The target is a protein of the polyketide cyclase / dehydrase and lipid transport family, from Pseudomonadota. Its binding site combines helical surface with loops rich in glycine and proline.

Target sequence: MPVVIDHEFKASAEQLWEILGTPDRVDWVPGVTSCTFDGEVRSLDLPGAGAIKERILNHDSEARILEYSCFESPGALESHRAKMEITATDGGCRLQWQAEVKPEVIEPFIKGSMEGCITRLEEMLQ

The starting design, a 68-residue minibinder with two helices joined by a loop: GLKELQELLAEFLRIRALQTKFYDRIIHEEPEKYSEEDLEAVRDYFKNLDKNMNALIDKLRRQIKALQ

The two are predicted to dock like this:
């Protein structure tokens, strides 16, 4: 079962997509200020997980969908694939953010990190 | 600036507390719900997280102290 976050922001879908749909922009992740990005792979140092690499699998600005996979990390993560989808709402926008993770037992840690990002996004968009 | 570092420290302390809560629930409160393989994966995953998070928190505290 994937980890799922479904969150509504008062910011517009375009405002949120400008942040999340820009693969080399990582200031929305607590404690991460920069990354290197070669057009396909972003490399960054997460405060908890350490040095990771994520491959951008699908970048669809019309649908506001970004799919990516962490394929290199120092922990016990065997596989990871995530999808963010942003849709406009009457009051702003809705983020549907899911991650499939193996082994599944680490899902709570992954969801906790994603929720930290939501908190930071709300602070940035005020 | 000092305010930004203090806010970042607060964020990391919240994250560390949440990670520890999940670890304690799985390892100490409800271990019978999981295979030994799963428990070992959680121990290994958390060991890495805890090490990195504590190092970062220590660094952040030193940076804040240097600005005071």

All structures and binding changes here are computed by a model, not measured. Each candidate mutates the parent, the best binder so far, and replaces it only by ranking higher.

What happens when the binder takes Phe22 to Leu, Tyr34 to Leu and Asp38 to Ile?

Prediction: The candidate ranks far lower. In the parent, Phe22 in helix 1 rests on target Pro108 and Phe109, while Tyr34 in the loop and Asp38 in helix 2 meet target Val105. The candidate cannot be placed reliably, so the cause is unclear.

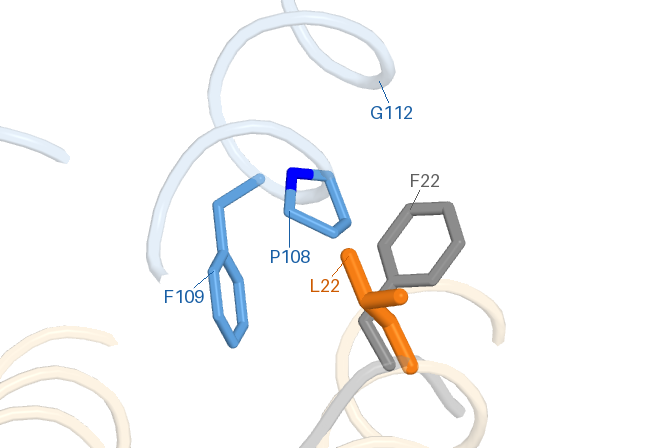
Phe22 to Leu, overlaid on the parent's pose near target Pro108, Phe109 and Gly112, with the old side chain gray, the new orange and the target blue. Dashes in these pictures mark polar contacts in a single prediction; only those that persist from model to model count as bonds in the text.

How do Gln19 to Phe and Tyr23 to Val, both in helix 1, affect the complex?

Prediction: They are predicted to destabilize it greatly. Both original residues touch target Phe109. Phe19 still does, but Val23 has no lasting contact, and the binder shifts. Poorer coverage of that target ring may be responsible.

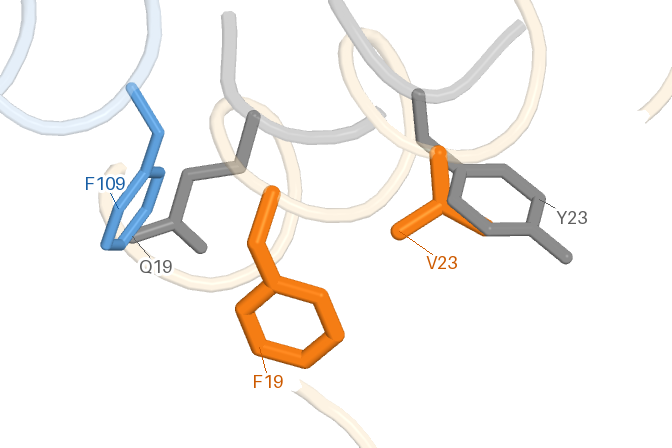
Gln19 to Phe and Tyr23 to Val, with target Phe109.

What follows from Leu49 to Glu in helix 2?

Prediction: This is a better predicted binder and becomes the parent. Leu49 lies against target Phe109, whereas Glu49 hydrogen bonds to target Ser113. A carboxylate plausibly suits that hydroxyl, which leucine cannot bond with.

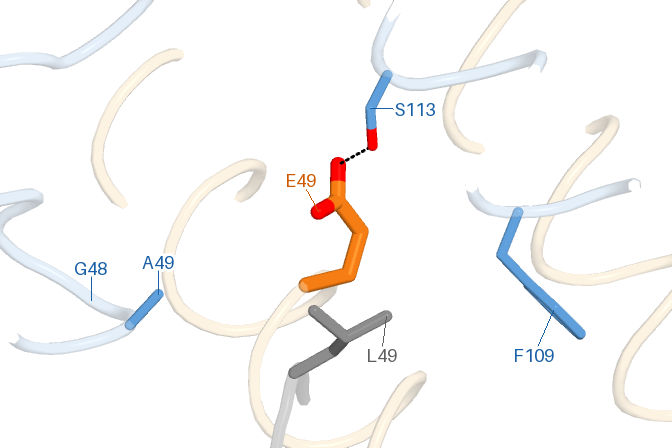
Leu49 to Glu, with target Gly48, Ala49, Phe109 and Ser113.

Where does a candidate with Gln19 to Arg, Asn48 to Ser and Leu56 to Met rank?

Prediction: It ranks far lower. Gln19 and Asn48 hydrogen bond to the target backbone at Phe109 and Pro74, respectively. Both bonds disappear, although Arg19 bonds to target Ser113. Met56 trades target Pro30 for Gly31 and Pro47. The lost bonds may matter, but no mutation is tested alone.

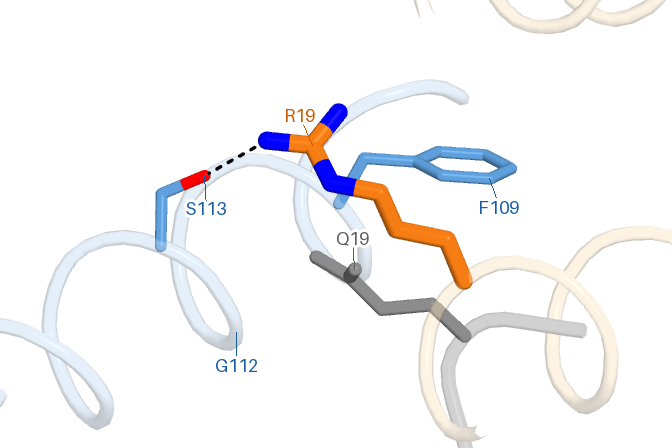
Gln19 to Arg, with target Phe109, Gly112 and Ser113.

What is the effect of Glu4 to Ile, Asp44 to Glu and Tyr45 to Arg?

Prediction: The set is computed to be highly unfavorable, and no dependable pose emerges. Glu4 and Asp44 only graze the target, but Tyr45 nestles against its Ile106, Phe109 and Ile110. A charge in that hydrophobic patch is the likeliest problem.

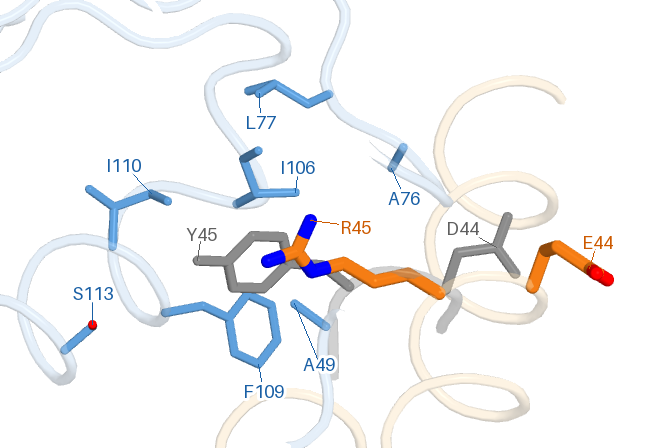
Tyr45 to Arg and Asp44 to Glu, with target Ala76, Ile106, Phe109 and Ile110.

How does the binder fare with Leu8 to Thr and Leu56 to Phe?

Prediction: It ranks higher, and both mutations carry forward. Position 8 loses a faint contact with target Thr119, and position 56 moves from target Pro30 to Pro47. The binder shifts, bringing its Phe12 onto target Gly31 and Pro47. Aromatic rings often stack well on proline, which may explain the gain.

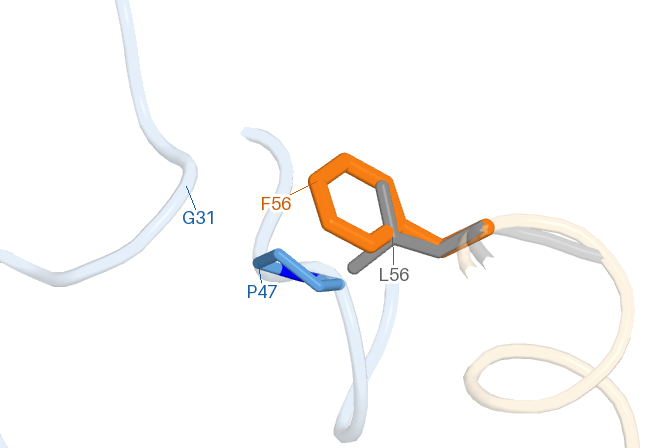
Leu56 to Phe, with the old binder overlaid on the new pose near target Gly31 and Pro47.

What do Val42 to Phe, Tyr45 to Ile and Phe56 to Ser do in helix 2?

Prediction: They are predicted to weaken binding sharply. In the parent, Val42 and Tyr45 together cover target Val105, Ile106 and Phe109, and Phe56 covers target Pro47. The candidate has no trustworthy pose, perhaps because both patches are disturbed at once.

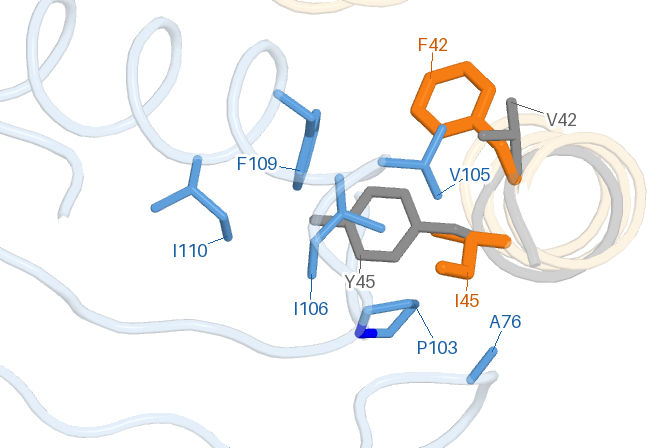
Tyr45 to Ile and Val42 to Phe, with target Val105, Ile106 and Phe109.

How does Phe22 to Trp compare with the parent?

Prediction: It ranks about level, so Phe22 stays. Either ring contacts target Pro108 and Phe109, suggesting room for extra bulk but no reward for it.

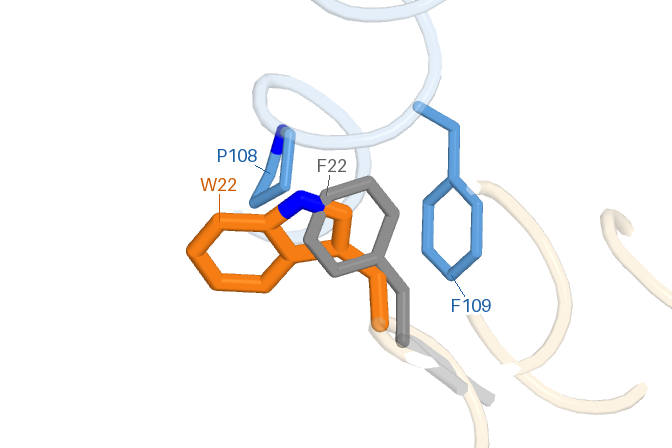
Phe22 to Trp, with target Pro108 and Phe109.

What comes of Phe56 to Val?

Prediction: The result is a much poorer predicted binder. Valine only brushes target Gly31 and Pro47, and binder Phe12 also loses that proline. This single mutation suggests that position 56 needs enough reach to cover the target loop.

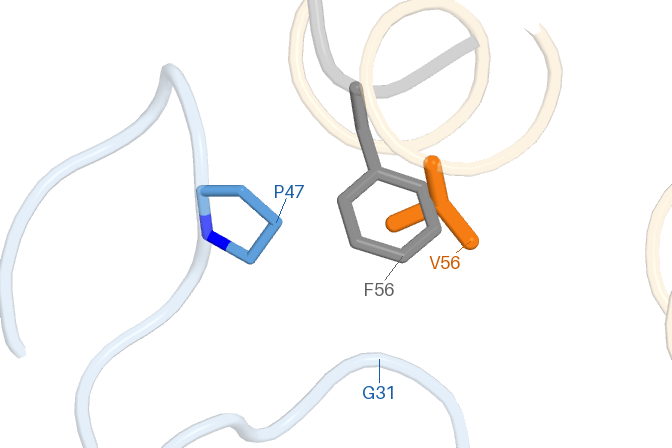
Phe56 to Val, with target Gly31 and Pro47.

What does Leu2 to Lys do at the start of helix 1?

Prediction: It is computed to be roughly neutral and is not kept. Neither side chain makes a lasting contact with the target, which probably explains the indifference.

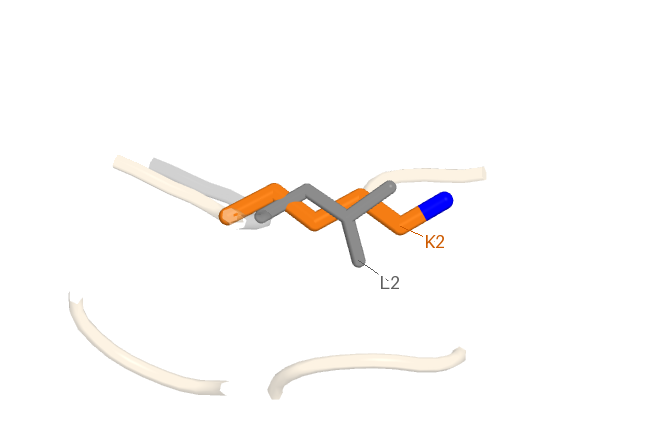
Leu2 to Lys, with no target residue close enough to draw.

How does the complex respond to Asp38 to Ile and Glu49 to Trp?

Prediction: The pair is predicted to destabilize it severely. Ile38 keeps the contact with target Val105. Trp49 still touches target Gly48 but lacks the hydrogen bond that Glu49 makes, in this parent, to the backbone of target Ala49. A bulky ring may fit this loop poorly, though Ile38 could share the blame.

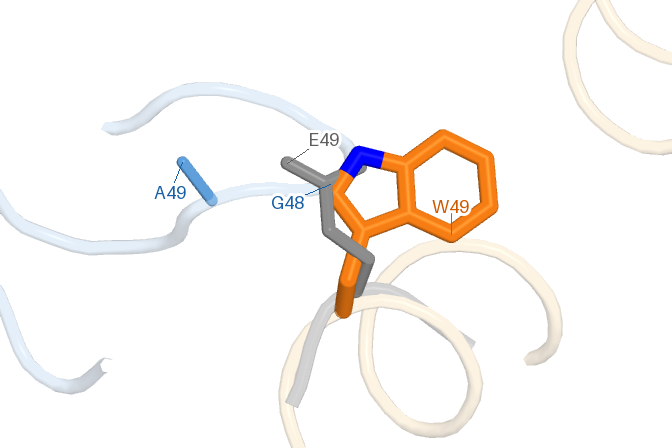
Glu49 to Trp, with target Gly48 and Ala49.

Where does Tyr34 to Ser, in the binder's loop, leave the design?

Prediction: Its rank is essentially unchanged, and the parent stands. Serine gives up most of tyrosine's contact with target Val105, so that contact appears dispensable.

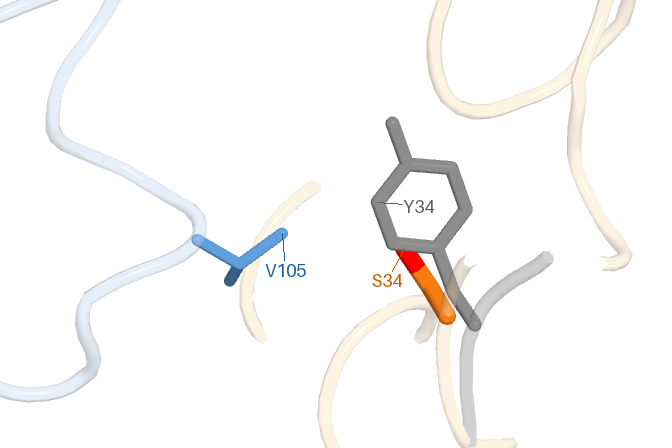
Tyr34 to Ser, with target Val105.

What results from Gln19 to Ala with Ile26 to Lys?

Prediction: This candidate ranks far lower. Ala19 still touches target Phe109 but loses glutamine's hydrogen bond to its backbone, and position 26 moves from that residue to target Pro108. Either mutation could loosen the hold on this helix.

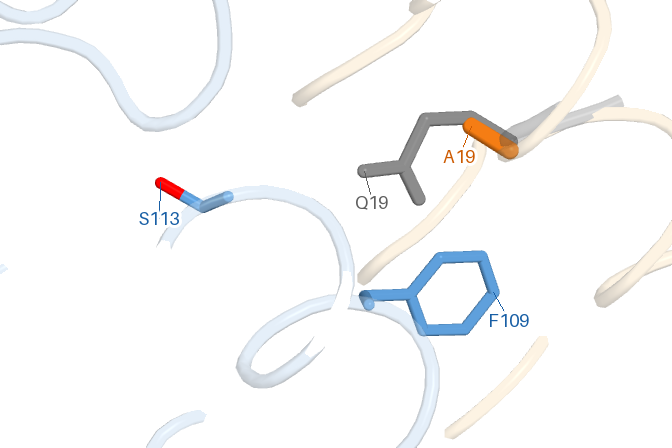
Gln19 to Ala, with target Phe109 and Ser113.

How does Phe12 to Met in helix 1 fare?

Prediction: It is predicted to strengthen binding and joins the parent. Met12 keeps target Pro30 and Pro47 while releasing Gly31. Binder Ile15 now reaches target Pro30, and binder Leu18 reaches target Gly112. The flexible side chain may let the helix settle better, even though binder Glu11 nears the like-charged target Glu123.

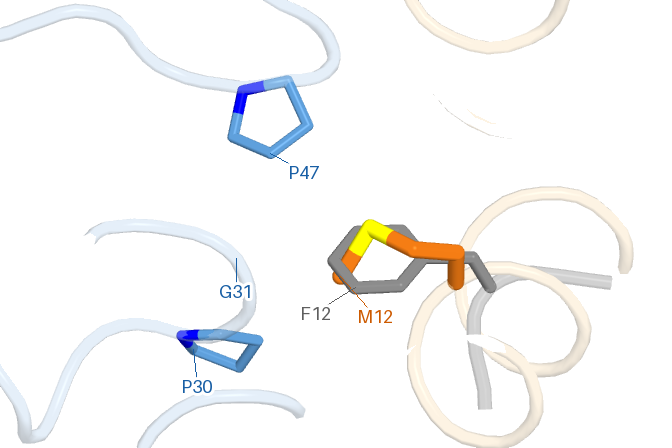
Phe12 to Met, with target Pro30, Gly31 and Pro47.

What does the charge reversal Asp44 to Lys do?

Prediction: Predicted binding is about the same, so Asp44 remains. Aspartate skims target Ala76, while lysine lies along target Gly75 and Ala76. Neither partner is charged, which may be why either sign is tolerated.

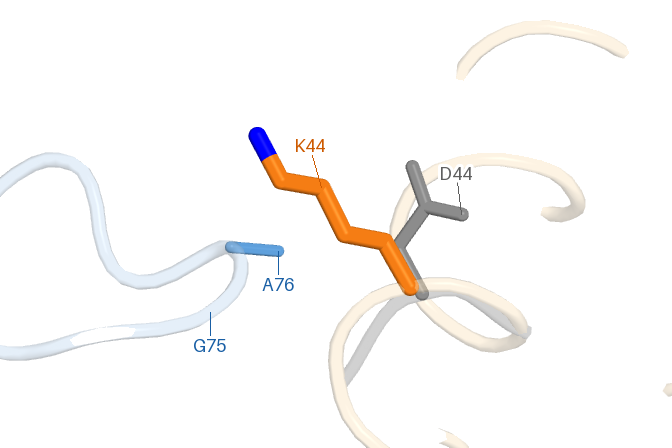
Asp44 to Lys, with target Gly75 and Ala76.

What happens with Glu11 to Tyr, Asp44 to Ile and Asn48 to Gln?

Prediction: The combination is computed to be unfavorable. Tyr11 escapes the repulsion from target Glu123 and touches target Gly116 and Thr119, but forfeits a salt bridge to target Arg120. Ile44 rests on target Ala76, and Gln48 loses asparagine's hydrogen bond to the backbone of target Ala49. The added packing apparently fails to repay the polar losses.

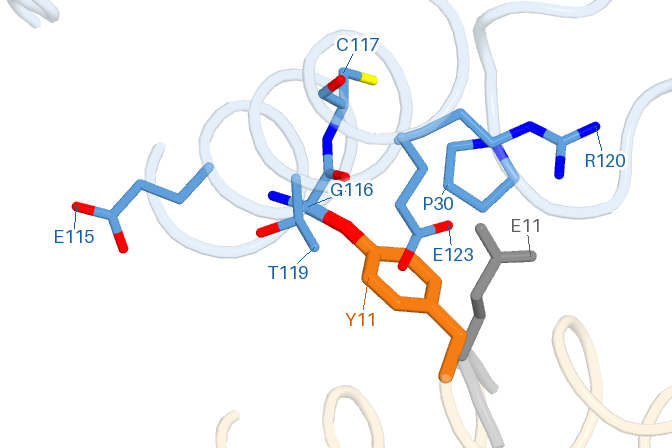
Glu11 to Tyr, with target Pro30, Gly116, Thr119, Arg120 and Glu123.

How do Thr8 to Leu, Leu18 to Asn and Phe22 to Ile compare with the parent?

Prediction: The candidate ranks higher, and all three are kept. Leu8 grazes target Gly31, as threonine does, and also Arg120. Asn18 eases away from target Gly112, and Ile22 retains target Pro108 and Phe109. Binder Gln19 and Glu49 lose hydrogen bonds to target Ser113 and Ala49, respectively. These contacts do not explain the gain.

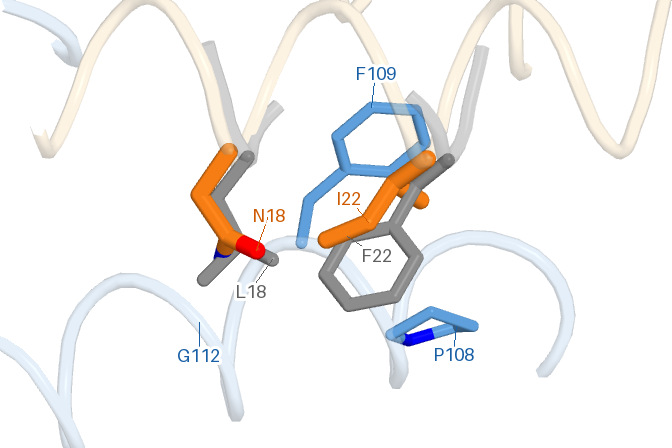
Phe22 to Ile and Leu18 to Asn, with target Pro108, Phe109 and Gly112.

This candidate is the best overall and a far better predicted binder than the start, from which it differs by Met12, Asn18, Ile22, Glu49 and Phe56.

Its sequence: GLKELQELLAEMLRIRANQTKIYDRIIHEEPEKYSEEDLEAVRDYFKNEDKNMNAFIDKLRRQIKALQ

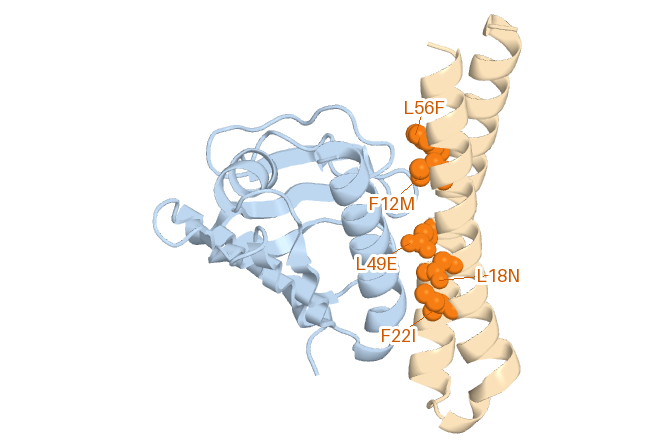
The whole final complex, with the target pale blue, the binder pale orange and side chains that differ from the start as orange spheres.

The predictions favor a binder that covers two hydrophobic patches. Around target Val105, Ile106, Pro108 and Phe109, binder Ile22, Tyr23, Ile26, Val42 and Tyr45 supply nonpolar surface, and position 22 need not be aromatic. At target Pro30 and Pro47, the favored pairing is a flexible methionine at binder position 12 and a large ring at 56.

Polar side chains complete the modelled interface. Binder Gln19, Asn48 and Asn52 hydrogen bond to the target backbone, binder Glu11 pairs with target Arg120, and glutamate is preferred to leucine at binder position 49. Binder positions 2, 34 and 44 tolerate the single mutations tried.

The clearest thing to avoid is a short side chain at binder position 56. With less certainty, since these mutations come in groups, the predictions also disfavor replacing Gln19 or Asn48, shrinking Tyr23, putting a charge at 26 or 45, and placing a bulky ring at 49.